# Mutating a minibinder against a ferredoxin domain

A tyrosine sits on a strand of the target, a (2Fe-2S) ferredoxin domain-containing protein from Bacillota. Around it lie a phenylalanine, an isoleucine, several positively charged side chains and a polar loop. An 81-residue minibinder is modelled against this site.

Target sequence: MSNRPFRISIRFCGGCNPRIDRRRIAAEMKDCLVKSGYVVIYNSLNADFIIYLSGCTANCARRYSGSSTPAAVIAANTLDAVVVAEEQLGMQAIKKVRDSIGKLEKPLSS

Starting binder: MSFAEIMKNPESPEARETYRDQMLDFLREKKGIDREEILAMSNDELEVHLSDYLEEEGVMDQNYDTEKAVKIFKRFVAEES

Structure prediction before any mutation:
Amino acid sequence: MSNRPFRISIRFCGGCNPRIDRRRIAAEMKDCLVKSGYVVIYNSLNADFIIYLSGCTANCARRYSGSSTPAAVIAANTLDAVVVAEEQLGMQAIKKVRDSIGKLEKPLSS
Amino acid sequence: MSFAEIMKNPESPEARETYRDQMLDFLREKKGIDREEILAMSNDELEVHLSDYLEEEGVMDQNYDTEKAVKIFKRFVAEES
């Protein structure tokens, strides 16, 4: 294991008309990720992985600052532009986090 | 006053009273973290505590600059001592 916990940021898109309950989904994701040993923060770009969480489909997938940081994009009822039921959005985003972090750890350890 | 409004005008007396005092109370009462610990803490670690505070206040989904917010809070704490 590396000596550093991975930092996961949940970054909200403001000003949209939400179609999903962003606060509930974020709280559920944070609870799961913290229990898995990750550090979770809100709205920061200072992270190893960013989950973008927008309540609408318009423009929110591209609100991140052009960061090269690995990301998952929740926009309304989609994850990375794939339709996903609202109750599965958090779990699917977390799965992407875990898959991506596993790949990052392997290259770093080599 | 919303957190977004505080971040637009952080130098106002209202921003100092609302942001600094309420977050200090939260950290002391909920986490046992005092002023000296805050000033010695890295900004990375303080971002975690800020995130917990904003979640407790129900405002984590407002658009704000987290890096700026941490620096403003640390400055407010330093000025009070």
């Amino acid at each position: 294991m590396s000596n550093r916990p991975f930092r996961i940021s949940i970054r909200f898109c403001g000003g949209c008309n939400p179609r999903i309950d962003r606060r509930r989904i974020a709280a559920e994701m944070k609870d799961c990720l913290v229990k898995s040993g990750y550090v979770v923060i809100y709205n920061s770009l200072n992270a190893d992985f960013i989950i973008y969480l927008s309540g609408c489909t318009a423009n929110c997938a591209r609100r991140y600052s052009g960061s090269s940081t690995p990301a998952a994009v929740i926009a309304a009822n989609t994850l990375d532009a794939v339709v996903v039921a609202e109750e599965q959005l958090g779990m699917q985003a977390i799965k992407k986090v875990r898959d991506s972090i596993g790949k990052l750890e392997k290259p770093l350890s080599s | 006053m919303s957190f977004a409004e505080i971040m637009k005008n952080p130098e106002s007396p209202e921003a100092r009273e609302t942001y600094r005092d309420q977050m200090l109370d939260f950290l002391r009462e909920k986490k046992g973290i005092d002023r000296e610990e805050i000033l010695a803490m890295s900004n990375d670690e303080l971002e975690v505590h800020l995130s917990d505070y904003l979640e407790e206040e129900g405002v984590m989904d407002q658009n704000y600059d987290t890096e700026k917010a941490v620096k403003i809070f640390k400055r407010f704490v330093a000025e009070e001592s």

All structures and outcomes here are computed, not measured. Each design mutates the best design so far, initially the starting binder, and is compared with it.

## Design 1: D to L at position 61

Binder loop residue D61 rests against target F12 and R23 and forms salt bridges with R22 and R23. Can leucine replace it?

Prediction: A large loss, with no reliable binding pose. Leucine probably cannot compensate for removing a negative charge beside the arginines.

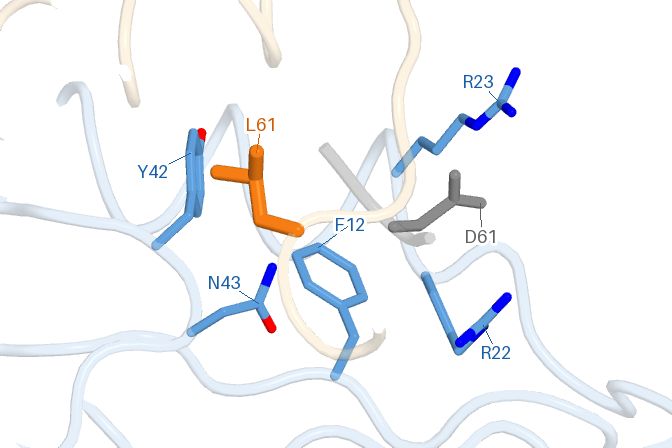
D to L at position 61, overlaid on the earlier pose near target F12, R22 and R23, with the old side chain gray, the new one orange and target residues blue. Here and below, any dashes link polar atoms that lie close in one sampled model; the discussion ignores those that don't recur across predictions.

## Design 2: V to F at position 48, E to R at position 55

On binder helix 4, V48 grazes target R7, V39 and I41. E55 forms a salt bridge with target K30 and both hydrogen-bonds to and leans on Y42, the strand's tyrosine. What follows from these mutations?

Prediction: The design badly underperforms in silico, and its placement is uncertain. Arginine may repel K30, or phenylalanine may crowd the strand.

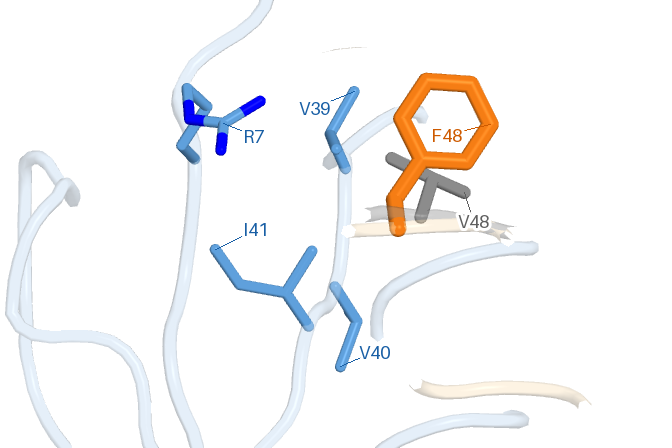
V to F at position 48, overlaid on the earlier pose near target R7, V39 and I41.

## Design 3: S to E at position 51

Binder S51, on helix 4, nestles against target I41 and Y42 and hydrogen-bonds to the Y42 backbone. How does glutamate fare?

Prediction: It is predicted to impair binding severely, leaving no dependable pose. The space probably suits a small hydroxyl better than a long, charged group.

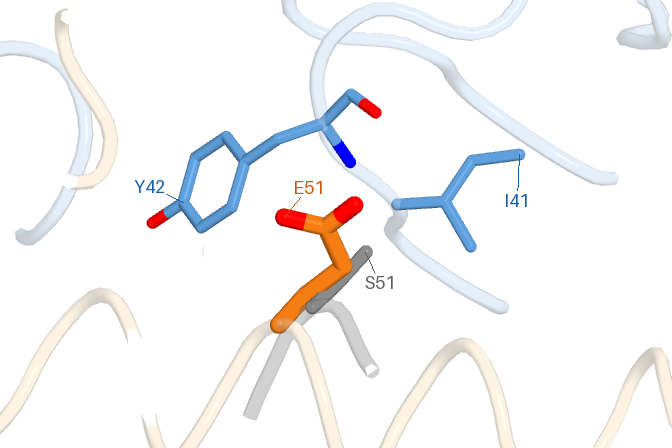
S to E at position 51, beside target I41 and Y42.

## Design 4: E to H at position 47, M to L at position 60

Binder E47, on helix 4, forms a salt bridge with target R7 and hydrogen-bonds to S44 and N46. Binder loop residue M60 contacts target F12, R23 and Y42, and its backbone hydrogen-bonds to N43. What happens when both change?

Prediction: A large loss, without a trustworthy pose. Leucine's branching might fit poorly among the aromatic rings, but histidine could also be responsible.

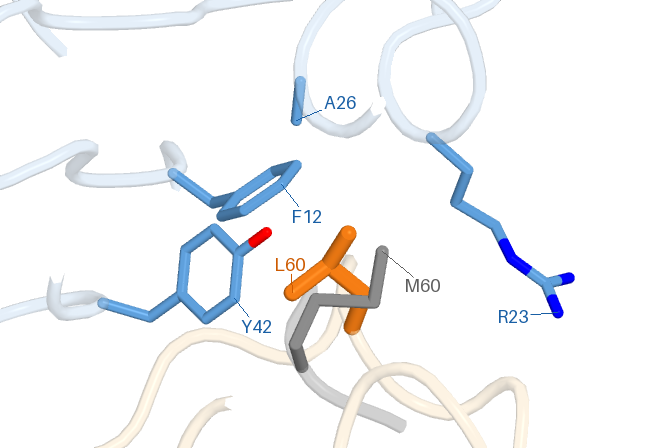
M to L at position 60, among target F12, R23 and Y42.

## Design 5: S to D at position 51, G to D at position 58

Binder S51 bonds to the target's Y42 backbone, while the backbone of binder loop residue G58 hydrogen-bonds to target R23. Do aspartates suit these places?

Prediction: The pair falls far short in silico and has no convincing pose. Aspartate cannot donate serine's hydrogen bond, and the loop may need glycine's flexibility.

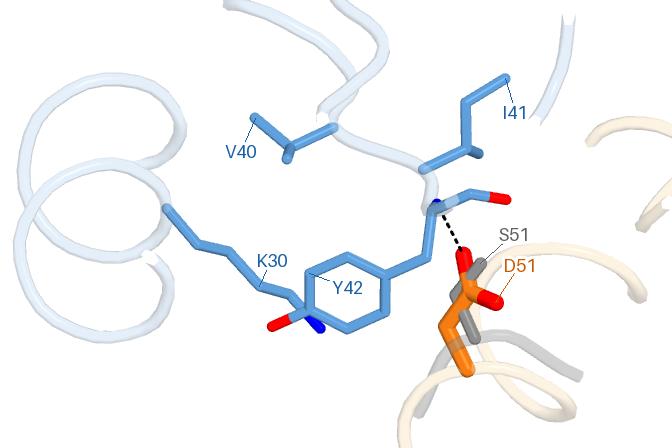
S to D at position 51, near target I41 and Y42.

## Design 6: E to M at position 47

Binder E47 makes polar contacts with target R7, S44 and N46. What does an uncharged methionine do?

Prediction: Essentially no change, so the starting binder stays. M47 only brushes target R7, I41 and S44, and binder D44 loses its hydrogen bonds to R7 and N46. Glutamate's contacts appear dispensable.

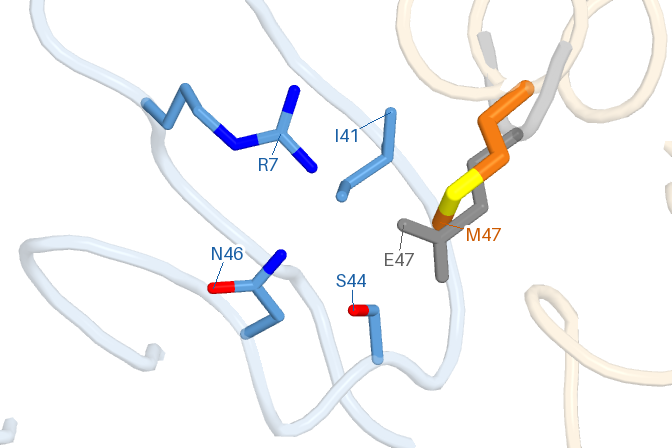
E to M at position 47, near target R7, I41, S44 and N46.

## Design 7: E to D at position 47

Binder E47 reaches target R7, S44 and N46. What if the acid is shorter?

Prediction: The design performs about equally in silico and is not kept. D47 lies against target I41 instead. Binder D44 takes over the R7 salt bridge, perhaps compensating, while binder E55 gains contact with target A27 and binder D61 loses its bridge to R22.

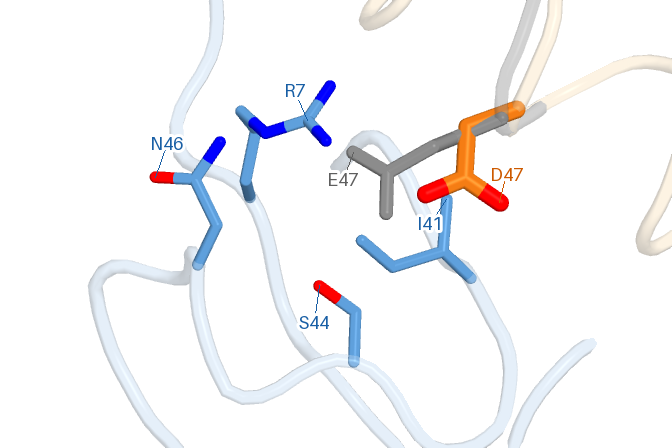
E to D at position 47, near target R7, I41, S44 and N46.

## Design 8: S to D at position 51, E to N at position 55

Binder S51 and E55 both contact target Y42, and E55 also pairs with K30. Can aspartate and asparagine stand in?

Prediction: Binding is predicted to suffer greatly, with no clear pose. Asparagine lacks the charge to pair with K30, though aspartate at position 51 might alone explain the loss.

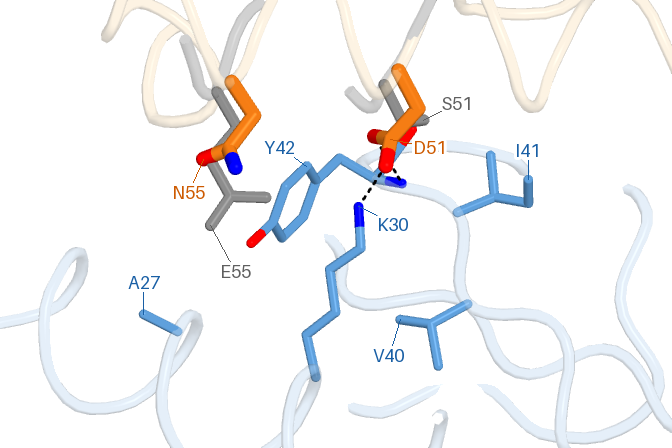
S to D at position 51 and E to N at position 55, near target K30, I41 and Y42.

## Design 9: E to K at position 47, M to L at position 60

Binder E47 pairs with target R7, and binder M60 lies against F12, R23 and Y42. How do lysine and leucine compare?

Prediction: A large loss, with the pose unresolved. Lysine may repel R7. Leucine is shared with design 4, which makes it suspect, but it is never tested alone.

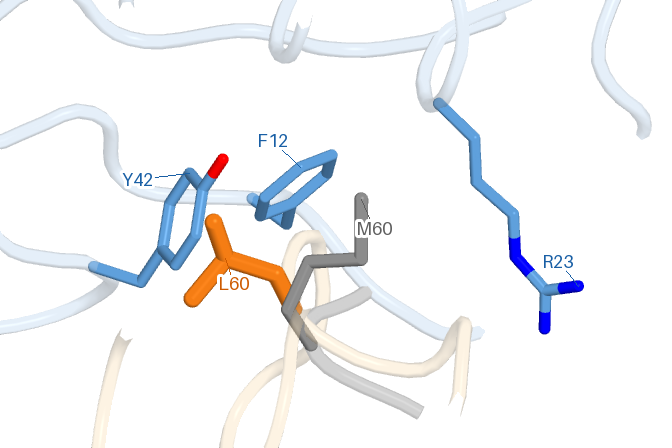
M to L at position 60, overlaid on the earlier pose near target F12, R23 and Y42.

## Design 10: S to R at position 51

Binder S51 sits close against target I41 and Y42. What does a positive side chain do here?

Prediction: Arginine underperforms heavily in silico and yields no credible pose. Since glutamate also loses, bulk or the missing hydroxyl is a likelier cause than the sign of the charge.

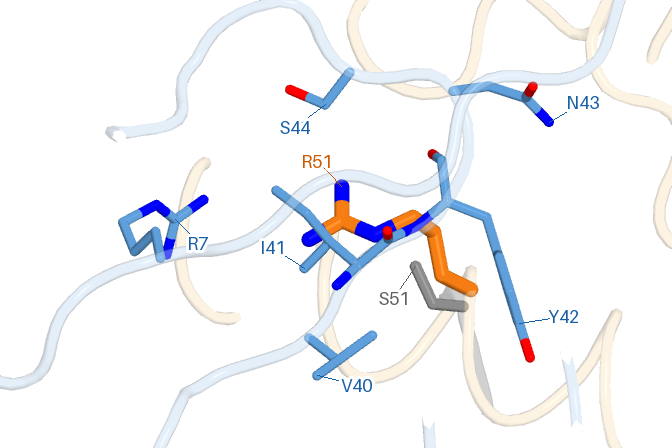
S to R at position 51, overlaid on the earlier pose near target I41 and Y42.

## Design 11: E to V at position 47, E to D at position 67

Binder E47 bonds to target R7, S44 and N46, whereas E67, on binder helix 5, has no lasting target contact. What do shorter side chains bring?

Prediction: A gain, making this the best design so far. V47 rests on target I41, and D67 touches S44 and hydrogen-bonds to it and the L45 backbone. Binder V48 and N63 gain contact with target V39 and F12, respectively. Binder T66 adds a backbone hydrogen bond to target N43, which binder Y64 releases. Nonpolar contact on the strand and polar anchoring on the loop may both help; neither mutation is isolated.

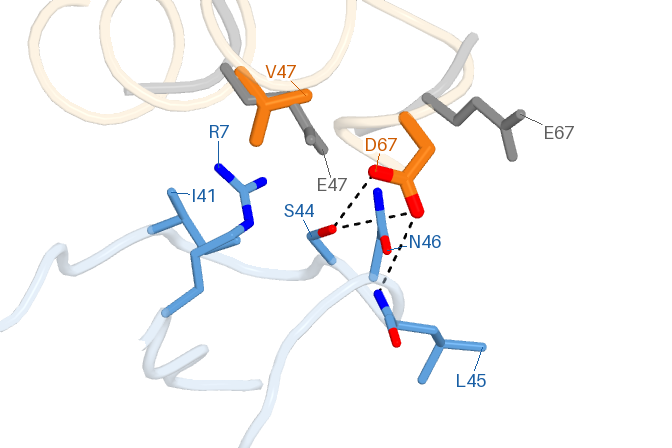
E to V at position 47 and E to D at position 67, near target I41, S44 and L45.

## Design 12: M to I at position 60, T to A at position 66

Binder M60 contacts target F12, R23 and Y42. T66, on binder helix 5, hydrogen-bonds to the target backbone at Y42 and N43. How does this pair fare?

Prediction: It outperforms design 11 in silico and is carried forward. I60 leaves R23 but stays on F12 and Y42, A66 settles against target S44, and both keep backbone bonds to N43. Binder Y64 regains N43, while binder N63 leaves F12. Compact side chains may seat this stretch better, though the credit cannot be divided.

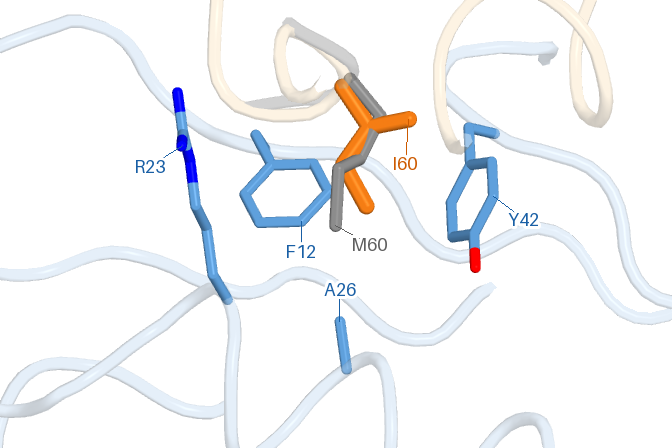
M to I at position 60, among target F12, R23 and Y42.

## Design 13: F to M at position 3

F3, on binder helix 1, makes no persistent contact with the target. What does methionine change?

Prediction: The mutation is predicted to improve binding and joins the best design so far. M3 makes no persistent contact either, so the interface does not explain the gain.

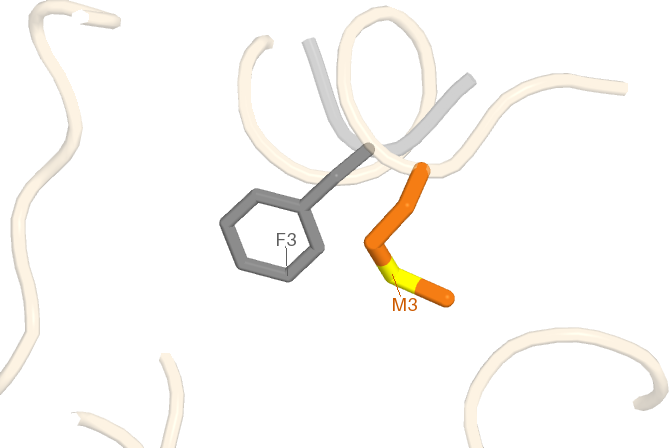
F to M at position 3, with no target residue close enough to draw.

## Design 14: V to N at position 59, E to D at position 80

Neither binder loop residue, V59 or E80, steadily touches the target. What is the effect of changing them?

Prediction: A loss. The new residues also lack steady contacts, but binder I60 and Y64 lose their hydrogen bonds to target N43. Position 59 may help shape that loop, although position 80 cannot be excluded.

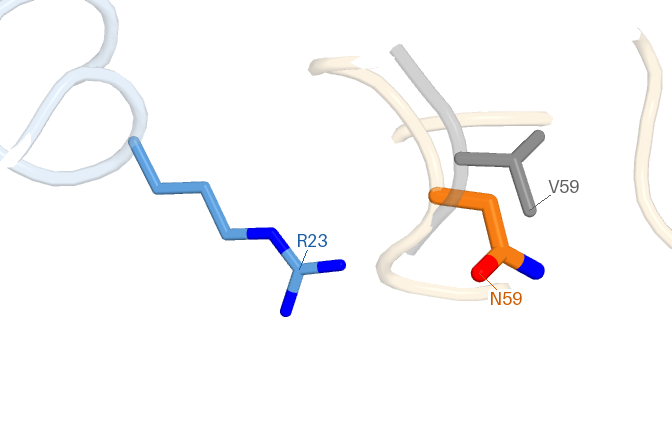
V to N at position 59, near target R23.

## Design 15: S to F at position 51, E to R at position 55

Binder S51 contacts target I41 and Y42, while binder E55 touches and bonds to K30 and Y42. How are larger residues received?

Prediction: They are predicted to impair binding sharply, and no firm pose emerges. Crowding at the strand and repulsion from K30 are both plausible.

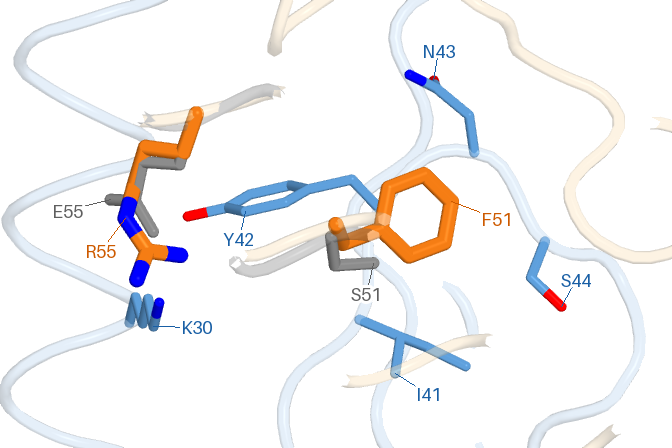
S to F at position 51 and E to R at position 55, overlaid on the earlier pose near target K30, I41 and Y42.

## Design 16: Q to M at position 62, A to L at position 66

Binder loop residue Q62 and helix residue A66 hydrogen-bond through their backbones to target N43, and A66 touches S44. What do methionine and leucine offer?

Prediction: The design underperforms in silico, although those contacts survive. Binder V47 loses contact with target I41, and binder S51 no longer presses on Y42. Binder D44 trades close contact with R7 for a salt bridge, and binder V48 gains target V39. The added bulk may nudge helix 4 out of place.

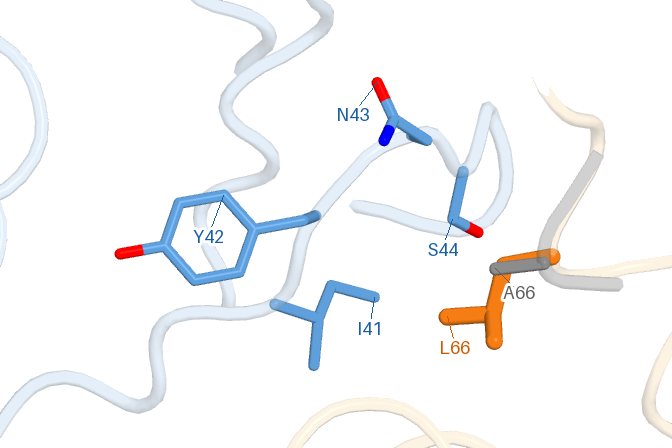
A to L at position 66, near target N43 and S44.

## What the target wants from a binder

Design 13 is the overall best, a large predicted gain over the start with a confidently modelled interface. It carries M3, V47, I60, A66 and D67.

Final binder: MSMAEIMKNPESPEARETYRDQMLDFLREKKGIDREEILAMSNDELVVHLSDYLEEEGVIDQNYDADKAVKIFKRFVAEES

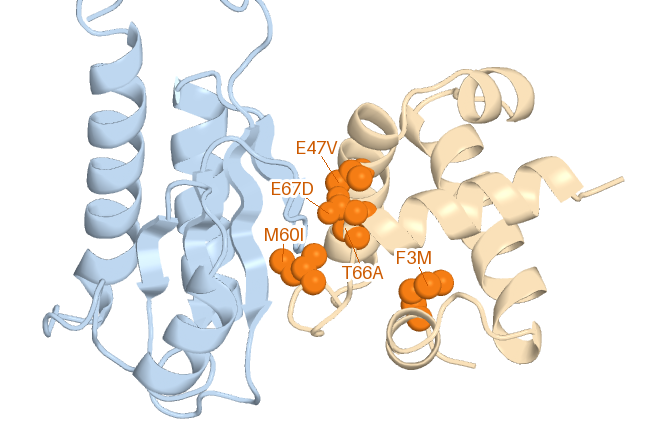
The final complex, with the target pale blue, the binder pale orange and side chains that differ from the start as orange spheres.

The predictions favor surrounding target Y42 with a small serine at binder position 51, glutamate at 55 and a nonpolar residue such as isoleucine at 60, which also meets F12. They favor acids facing the target's positive charges: binder D52 and E55 at K30, and binder D61 at R23.

Position 47 tolerates acidic or nonpolar residues, and in the best design valines at 47 and 48 cover target I41. The target's polar loop is held by hydrogen bonds, to N43 from binder Y64 and the backbone at 60, 62 and 66, to S44 and L45 from binder D67, and to N46 from binder D44.

The predictions argue against large or charged residues at 51 and against replacing the acid at 61 with leucine. On evidence from paired mutations only, they also discourage removing the acid at 55 or the glycine at 58, and placing leucine at 60 or 66.